The target is a DRBM domain-containing protein from Auriculariales.

Target sequence: MSALDHWVMTLNNYFQTPGRRSTNELQWTETLAGATWTATVEVERVGSFRGTGASRKAAREMAAQAAYTWLTTDRRPA

Starting nanobody, numbered sequentially along its chain: QVQLVETGGGLVQPGGSLRLSCTASGFTFSNYYRTWYRQAPGKQRELVAVIFGDGLNTNYTDSVRGRFTISRDNTKNMVYLQMNSLKPEDTAVYYCNVQGRNSWGQGTQVTVSS

Every structure and every effect on binding described here is computed rather than measured.

Should V50P/D54E go into the nanobody?

Prediction: Yes, it seems to boost binding, and this variant becomes the working design. In CDR2, Pro50 rests against target Trp70 as valine did, while Glu54 gives up aspartate's contact with target Met62. The binder shifts: its Asn31 hydrogen-bonds to target Gln65, and its Tyr33 reaches the target's Ala66 backbone and Trp70, though some framework contacts are lost. The benefit may come from this repositioning, and neither change can be credited alone.

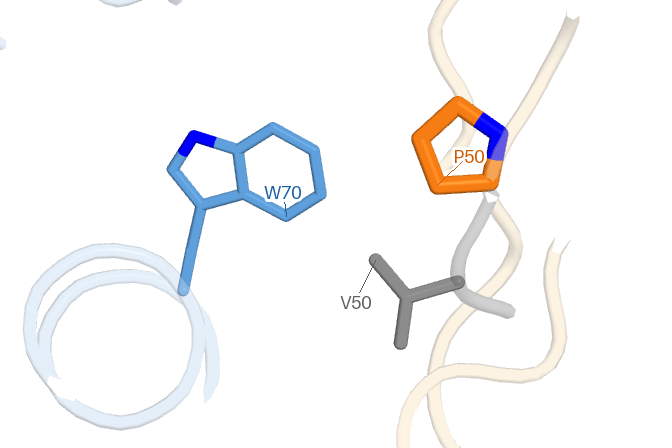
V50P beside target Trp70, with the old side chain in gray, the new one in orange and the target in blue. In every panel, a dashed line is a polar contact in that particular model; only those that persist from model to model count as bonds in the text.

Is binding lost with G53D/L56F?

Prediction: Yes, modelled binding declines sharply. In the working design's CDR2, Gly53 has no lasting contact, while Leu56 lies against target Arg50 and Gly51 and forms a backbone hydrogen bond to that arginine. The variant cannot be placed reliably on the target, so there are no new contacts to explain the loss.

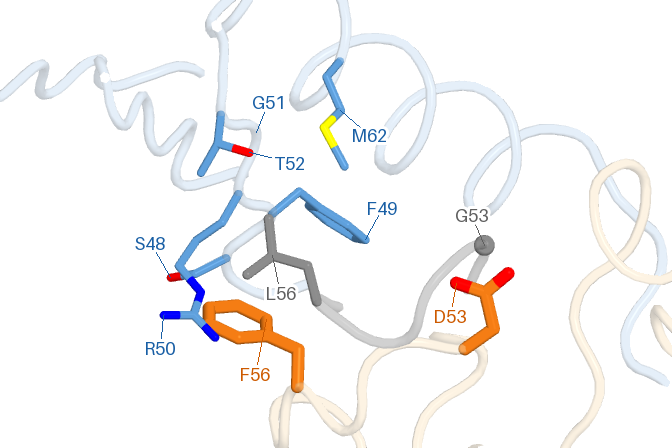
G53D/L56F overlaid on the working design's pose, near target Arg50, Gly51 and Met62.

True or false: T28N/G53P/Q99E would cost the binder some of its binding.

Prediction: True, much of it is expected to go. Of these binder residues, only Gln99 in CDR3 was engaging the target, at Thr73 and Arg75. Glutamate adds a charge there and proline restricts the CDR2 backbone, but with no dependable model of the complex, either cause is a guess.

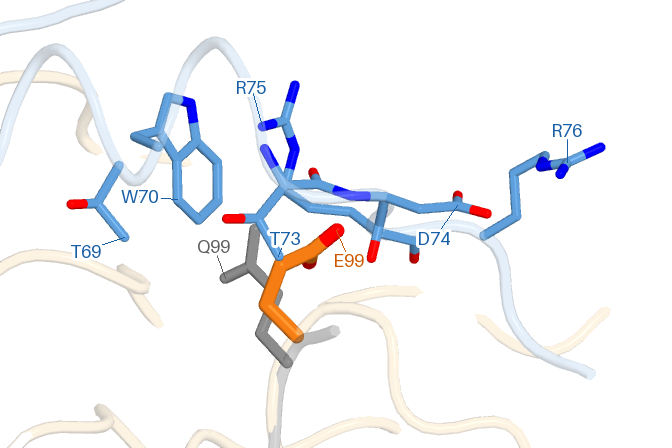
Q99E overlaid on the working design's pose, near target Thr73, Asp74 and Arg75.

Should P50V/L56F/G100A be carried forward?

Prediction: No, it seems to undermine binding severely, leaving no convincing binding position. The changes affect the binder's contacts with target Trp70 and Arg50, and add a methyl group where CDR3 grazed target Thr73 and Asp74. The starting design accommodated Val50, so the combination may matter more than valine alone.

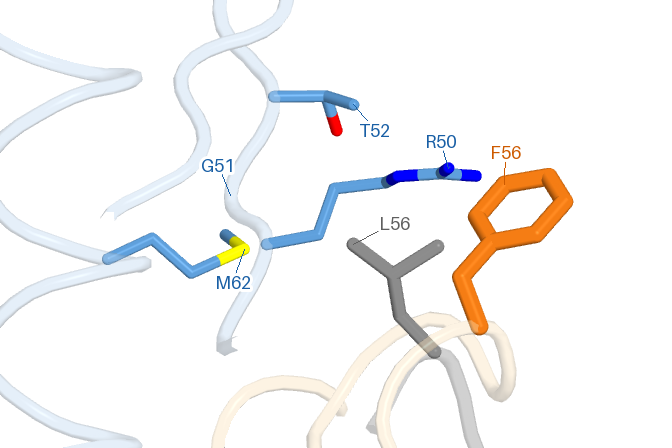
L56F with target Arg50, Gly51, Thr52 and Met62.

Is binding lost with P50I/G53D/L56F?

Prediction: No, a large gain is computed, and this becomes the working design. Binder Ile50 packs against target Trp70, Phe56 lies against target Arg50 without leucine's backbone hydrogen bond, and Asp53 makes no stable contact. The binder shifts again. Its Tyr32 meets target Gln65 and Thr69, and its Tyr37 regains a hydrogen bond to the target's Asp74 backbone, while its Asn31 and Tyr33 lose the contacts they had acquired.

G53D/L56F fared badly with Pro50, so isoleucine makes the difference in this setting. Its larger hydrophobic side chain may cover the tryptophan better, and it also lifts proline's constraint on the backbone.

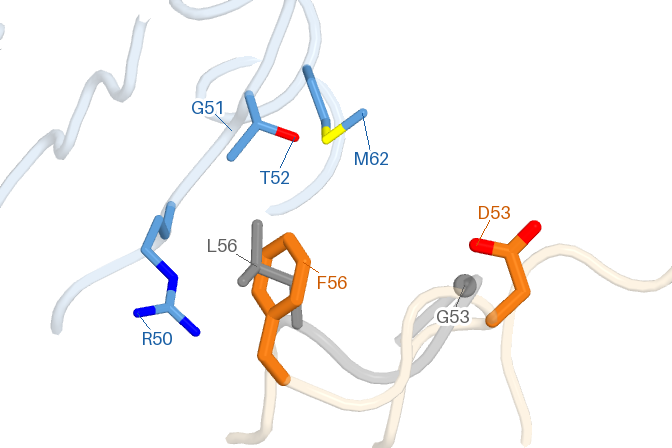
G53D/L56F with target Arg50, Gly51, Thr52 and Met62.

True or false: F52I/N57T/N59K would weaken the binder's hold on the target.

Prediction: True, and the expected loss is large. In CDR2, Ile52 still touches target Ala66 and Thr69, but Thr57 and Lys59 lack the hydrogen bonds that the asparagines made to the target backbone at Arg50 and Val46. Thr57 only brushes the surface, and binder Tyr32 slips off target Thr69. Asparagine's small amide suits exposed backbone groups, so the missing bonds are a plausible cause.

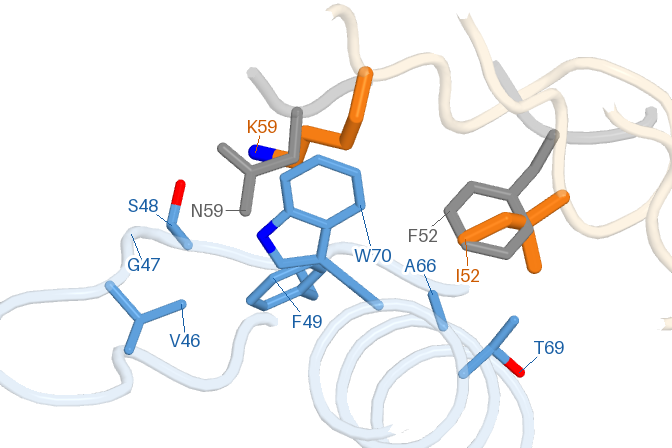
F52I/N59K with target Val46, Phe49, Ala66, Thr69 and Trp70.

Should I50V/F56I join the working design?

Prediction: No, it appears to weaken binding greatly. Binder Val50 still meets target Trp70 and binder Ile56 still meets target Arg50, but both side chains are smaller, and binder Asn59 loses its hydrogen bond to target Val46. A contact can persist while fitting less well, which may be what happens here.

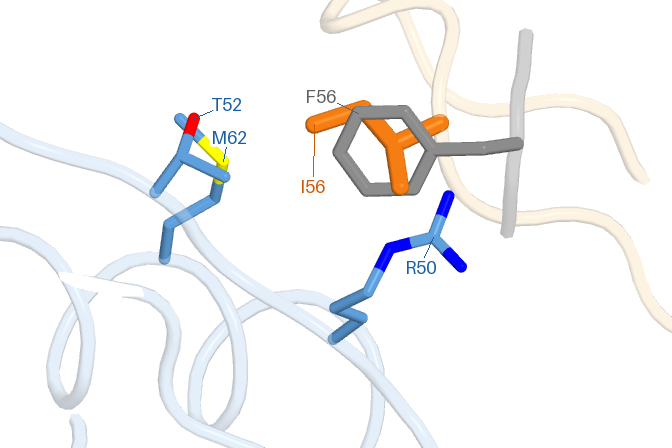
F56I with target Arg50, Thr52 and Met62.

Does binding fall with N57M/N59I?

Prediction: Yes, it is expected to fall steeply, and no reliable complex emerges. These binder asparagines were bonding to the backbone of the target's strand while packing around target Phe49. Methionine and isoleucine offer hydrophobic surface but cannot replace those bonds, which again suggests that this site needs polar partners.

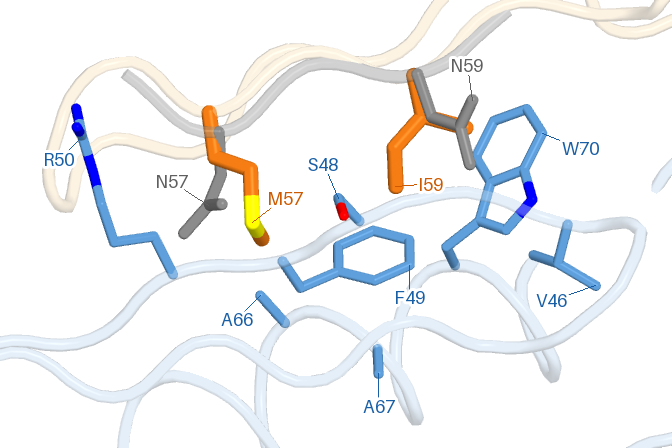
N57M/N59I overlaid on the working design's pose, near target Val46, Phe49, Arg50 and Trp70.

True or false: Y33D/N57H/N59W would cost the binder some affinity.

Prediction: True, the computed loss is severe, and the binder's position becomes uncertain. Aspartate removes the CDR1 ring that lay against target Thr69. Histidine and tryptophan can donate hydrogen bonds, but their rings may fit poorly where the asparagines met the target backbone. The effects cannot be separated here.

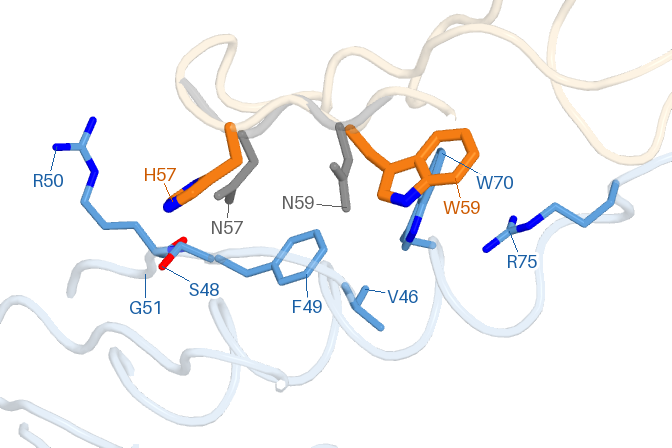
N57H/N59W overlaid on the working design's pose, near target Val46, Phe49, Arg50 and Trp70.

Should Y32S/F56A be adopted?

Prediction: No, it seems to damage binding badly, with no trustworthy placement on the target. Binder Tyr32 was lying along the target helix at Gln65 and Thr69 and bonding to the backbone of target Ala66, while binder Phe56 covered target Arg50. Removing both rings probably withdraws support from helix and strand at once.

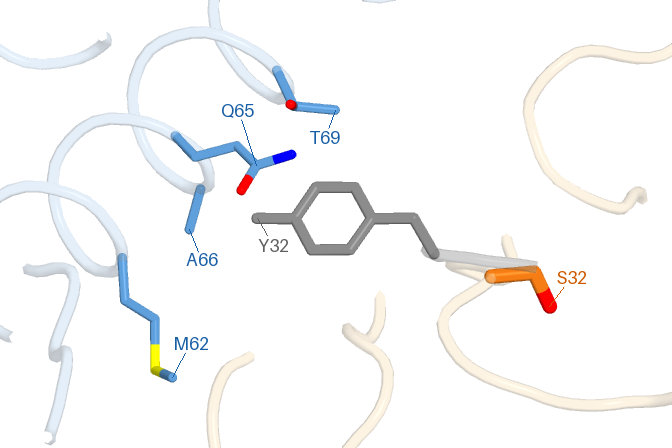
Y32S overlaid on the working design's pose, near target Gln65, Ala66 and Thr69.

Is binding lost with Y32S/F56L?

Prediction: Yes, modelled binding declines, though less drastically. Binder Ser32 keeps none of tyrosine's contacts, but Leu56 makes a backbone hydrogen bond to target Arg50 and touches target Gly51. Only position 56 differs from the previous variant, so leucine serves better than alanine here, presumably because it retains more packing surface.

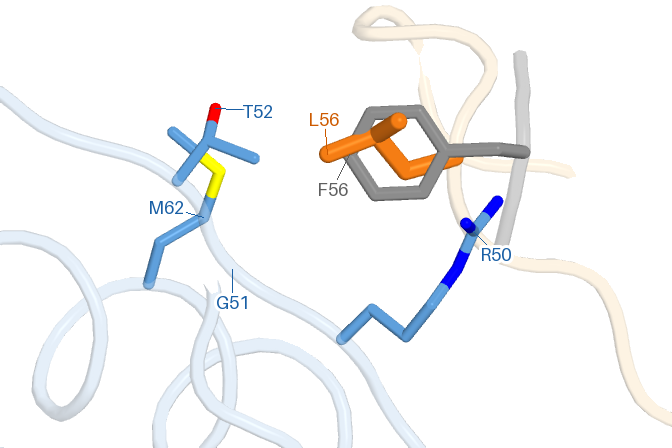
F56L with target Arg50, Gly51, Thr52 and Met62.

True or false: I50L/F56Q would cost the binder some of its binding.

Prediction: True, a great deal is expected to be lost. Binder Leu50 reaches target Thr73 as well as Trp70, and binder Gln56 hydrogen-bonds to target Arg50, so the contacts alone do not explain the drop. Perhaps isoleucine's shape fits better, or an exposed hydrogen bond is a poor trade for an aromatic ring against arginine.

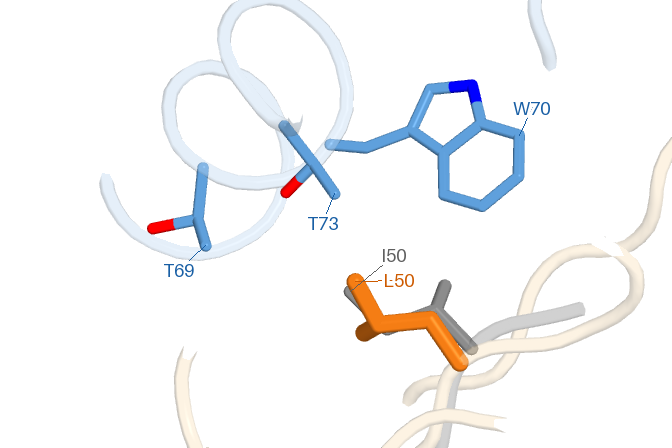
I50L with target Thr69, Trp70 and Thr73.

Should T28N/N31D go into the nanobody?

Prediction: Yes, it seems to strengthen binding, and this variant becomes the working design. Neither CDR1 position contacts the target consistently, before or after, so direct contacts do not account for the gain. An effect on loop shape or overall charge is possible, but cannot be assigned to either change.

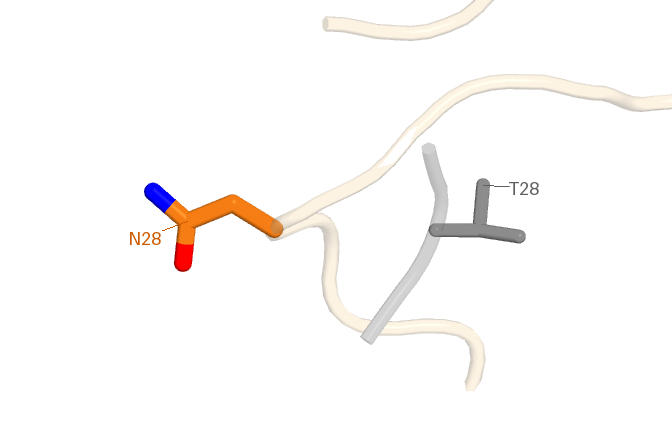
T28N with the earlier binder overlaid on the new pose, and no target residue near enough to draw.

Does binding decline with Y33V/N57H?

Prediction: Yes, a steep decline is computed, and the variant finds no dependable position. Valine removes the binder ring that met target Thr69, and histidine replaces the amide bonded to the target's Arg50 backbone. Either could be responsible, although every variant that replaces binder Asn57 has fared poorly.

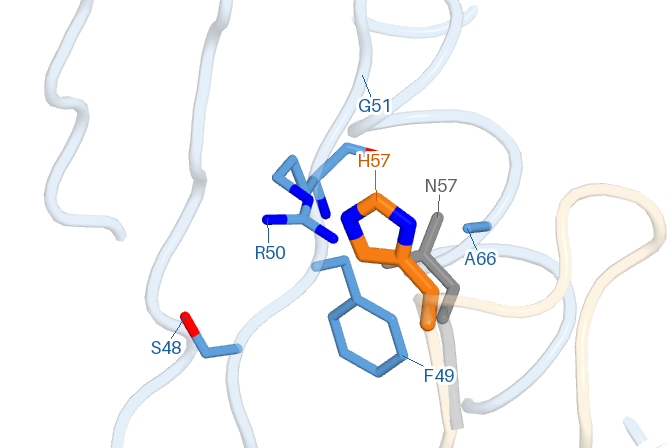
N57H overlaid on the working design's pose, near target Phe49, Arg50 and Ala66.

True or false: I50V/F56L would loosen the binder's grip.

Prediction: True, modelled binding is much weaker. Binder Val50 stays on target Trp70. Binder Phe56 now spans target Arg50 and Met62 in the working design, and leucine gives up the methionine for target Gly51 and a backbone hydrogen bond to the arginine. Binder Arg65 also bonds to the target's Val46 backbone. These additions apparently fail to compensate for the smaller side chains.

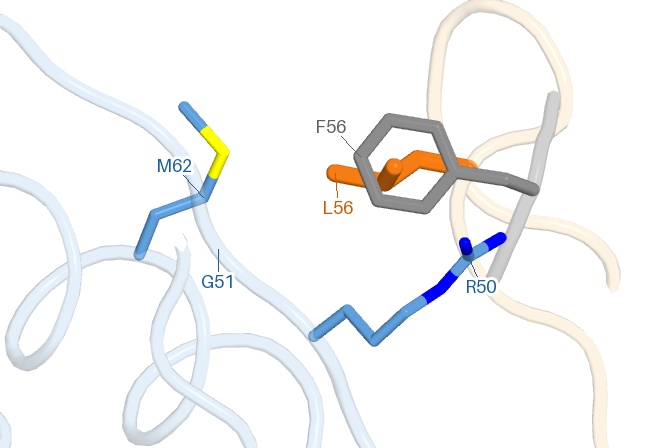
F56L with target Arg50, Gly51 and Met62.

Should E54D/F56L be kept?

Prediction: No, it seems to undermine binding heavily. Binder Asp54 and Leu56 both touch target Met62, but leucine trades packing against target Arg50 for a backbone hydrogen bond. Binder Arg65 again bonds to target Val46, while binder Tyr32 loses its hold on target Gln65, Ala66 and Thr69. Modest changes in CDR2 may therefore cost contacts as far away as CDR1.

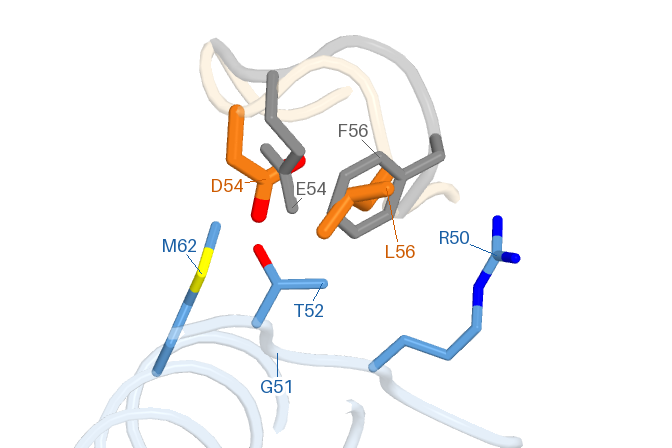
E54D/F56L with target Arg50, Gly51, Thr52 and Met62.

Is binding lost with Y33T/E54V?

Prediction: Yes, the expected loss is large, and the complex cannot be modelled with confidence. Binder Tyr33 was resting on target Thr69, and binder Glu54 on target Met62. The short, branched replacements may fail to reach these helix residues or may alter their own loops.

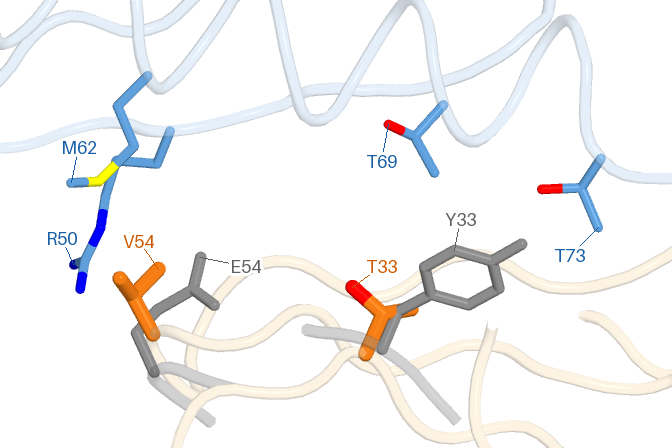
Y33T/E54V with target Arg50, Met62, Thr69 and Thr73.

The best design overall is the working design reached with T28N/N31D. It differs from the start by T28N/N31D/V50I/G53D/D54E/L56F and is predicted to bind far better, through a confidently modelled interface.

Final sequence: QVQLVETGGGLVQPGGSLRLSCTASGFNFSDYYRTWYRQAPGKQRELVAIIFDEGFNTNYTDSVRGRFTISRDNTKNMVYLQMNSLKPEDTAVYYCNVQGRNSWGQGTQVTVSS

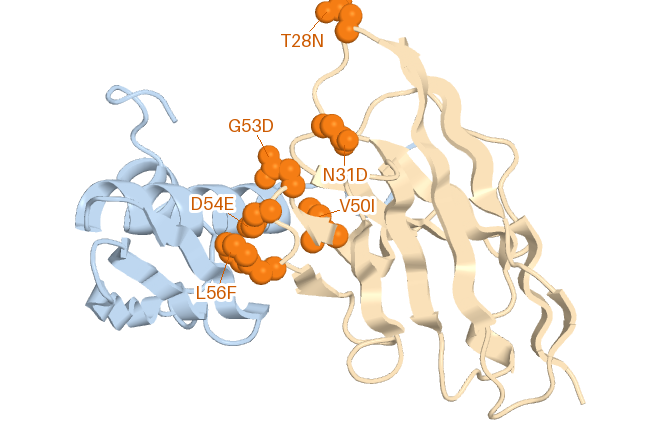
The whole final complex, with the target in pale blue, the binder in pale orange and the side chains that differ from the start as orange spheres.

The predictions favor a binder whose CDR2 bridges the target's strand and helix. They prefer isoleucine at binder position 50 against target Trp70, together with an aromatic phenylalanine at 56 against target Arg50 and Met62. They also favor small amides at binder positions 57 and 59, where asparagines hydrogen-bond to the strand backbone and pack on target Phe49.

Along the target helix, the favored binder keeps the rings of Tyr32, Tyr33 and Phe52 around target Thr69, and its Glu54 beside target Met62. Its framework residues Tyr37, Gln44, Leu47 and Trp104 hold the target's loop from Thr73 to Pro77, though no variant tests them.

Because the changes come in groups, most of these preferences are inferences. The predictions argue against shrinking the side chains at binder positions 50 and 56, stripping the CDR1 tyrosines, or replacing the two backbone-binding asparagines. They also caution against trading established packing for an extra hydrogen bond.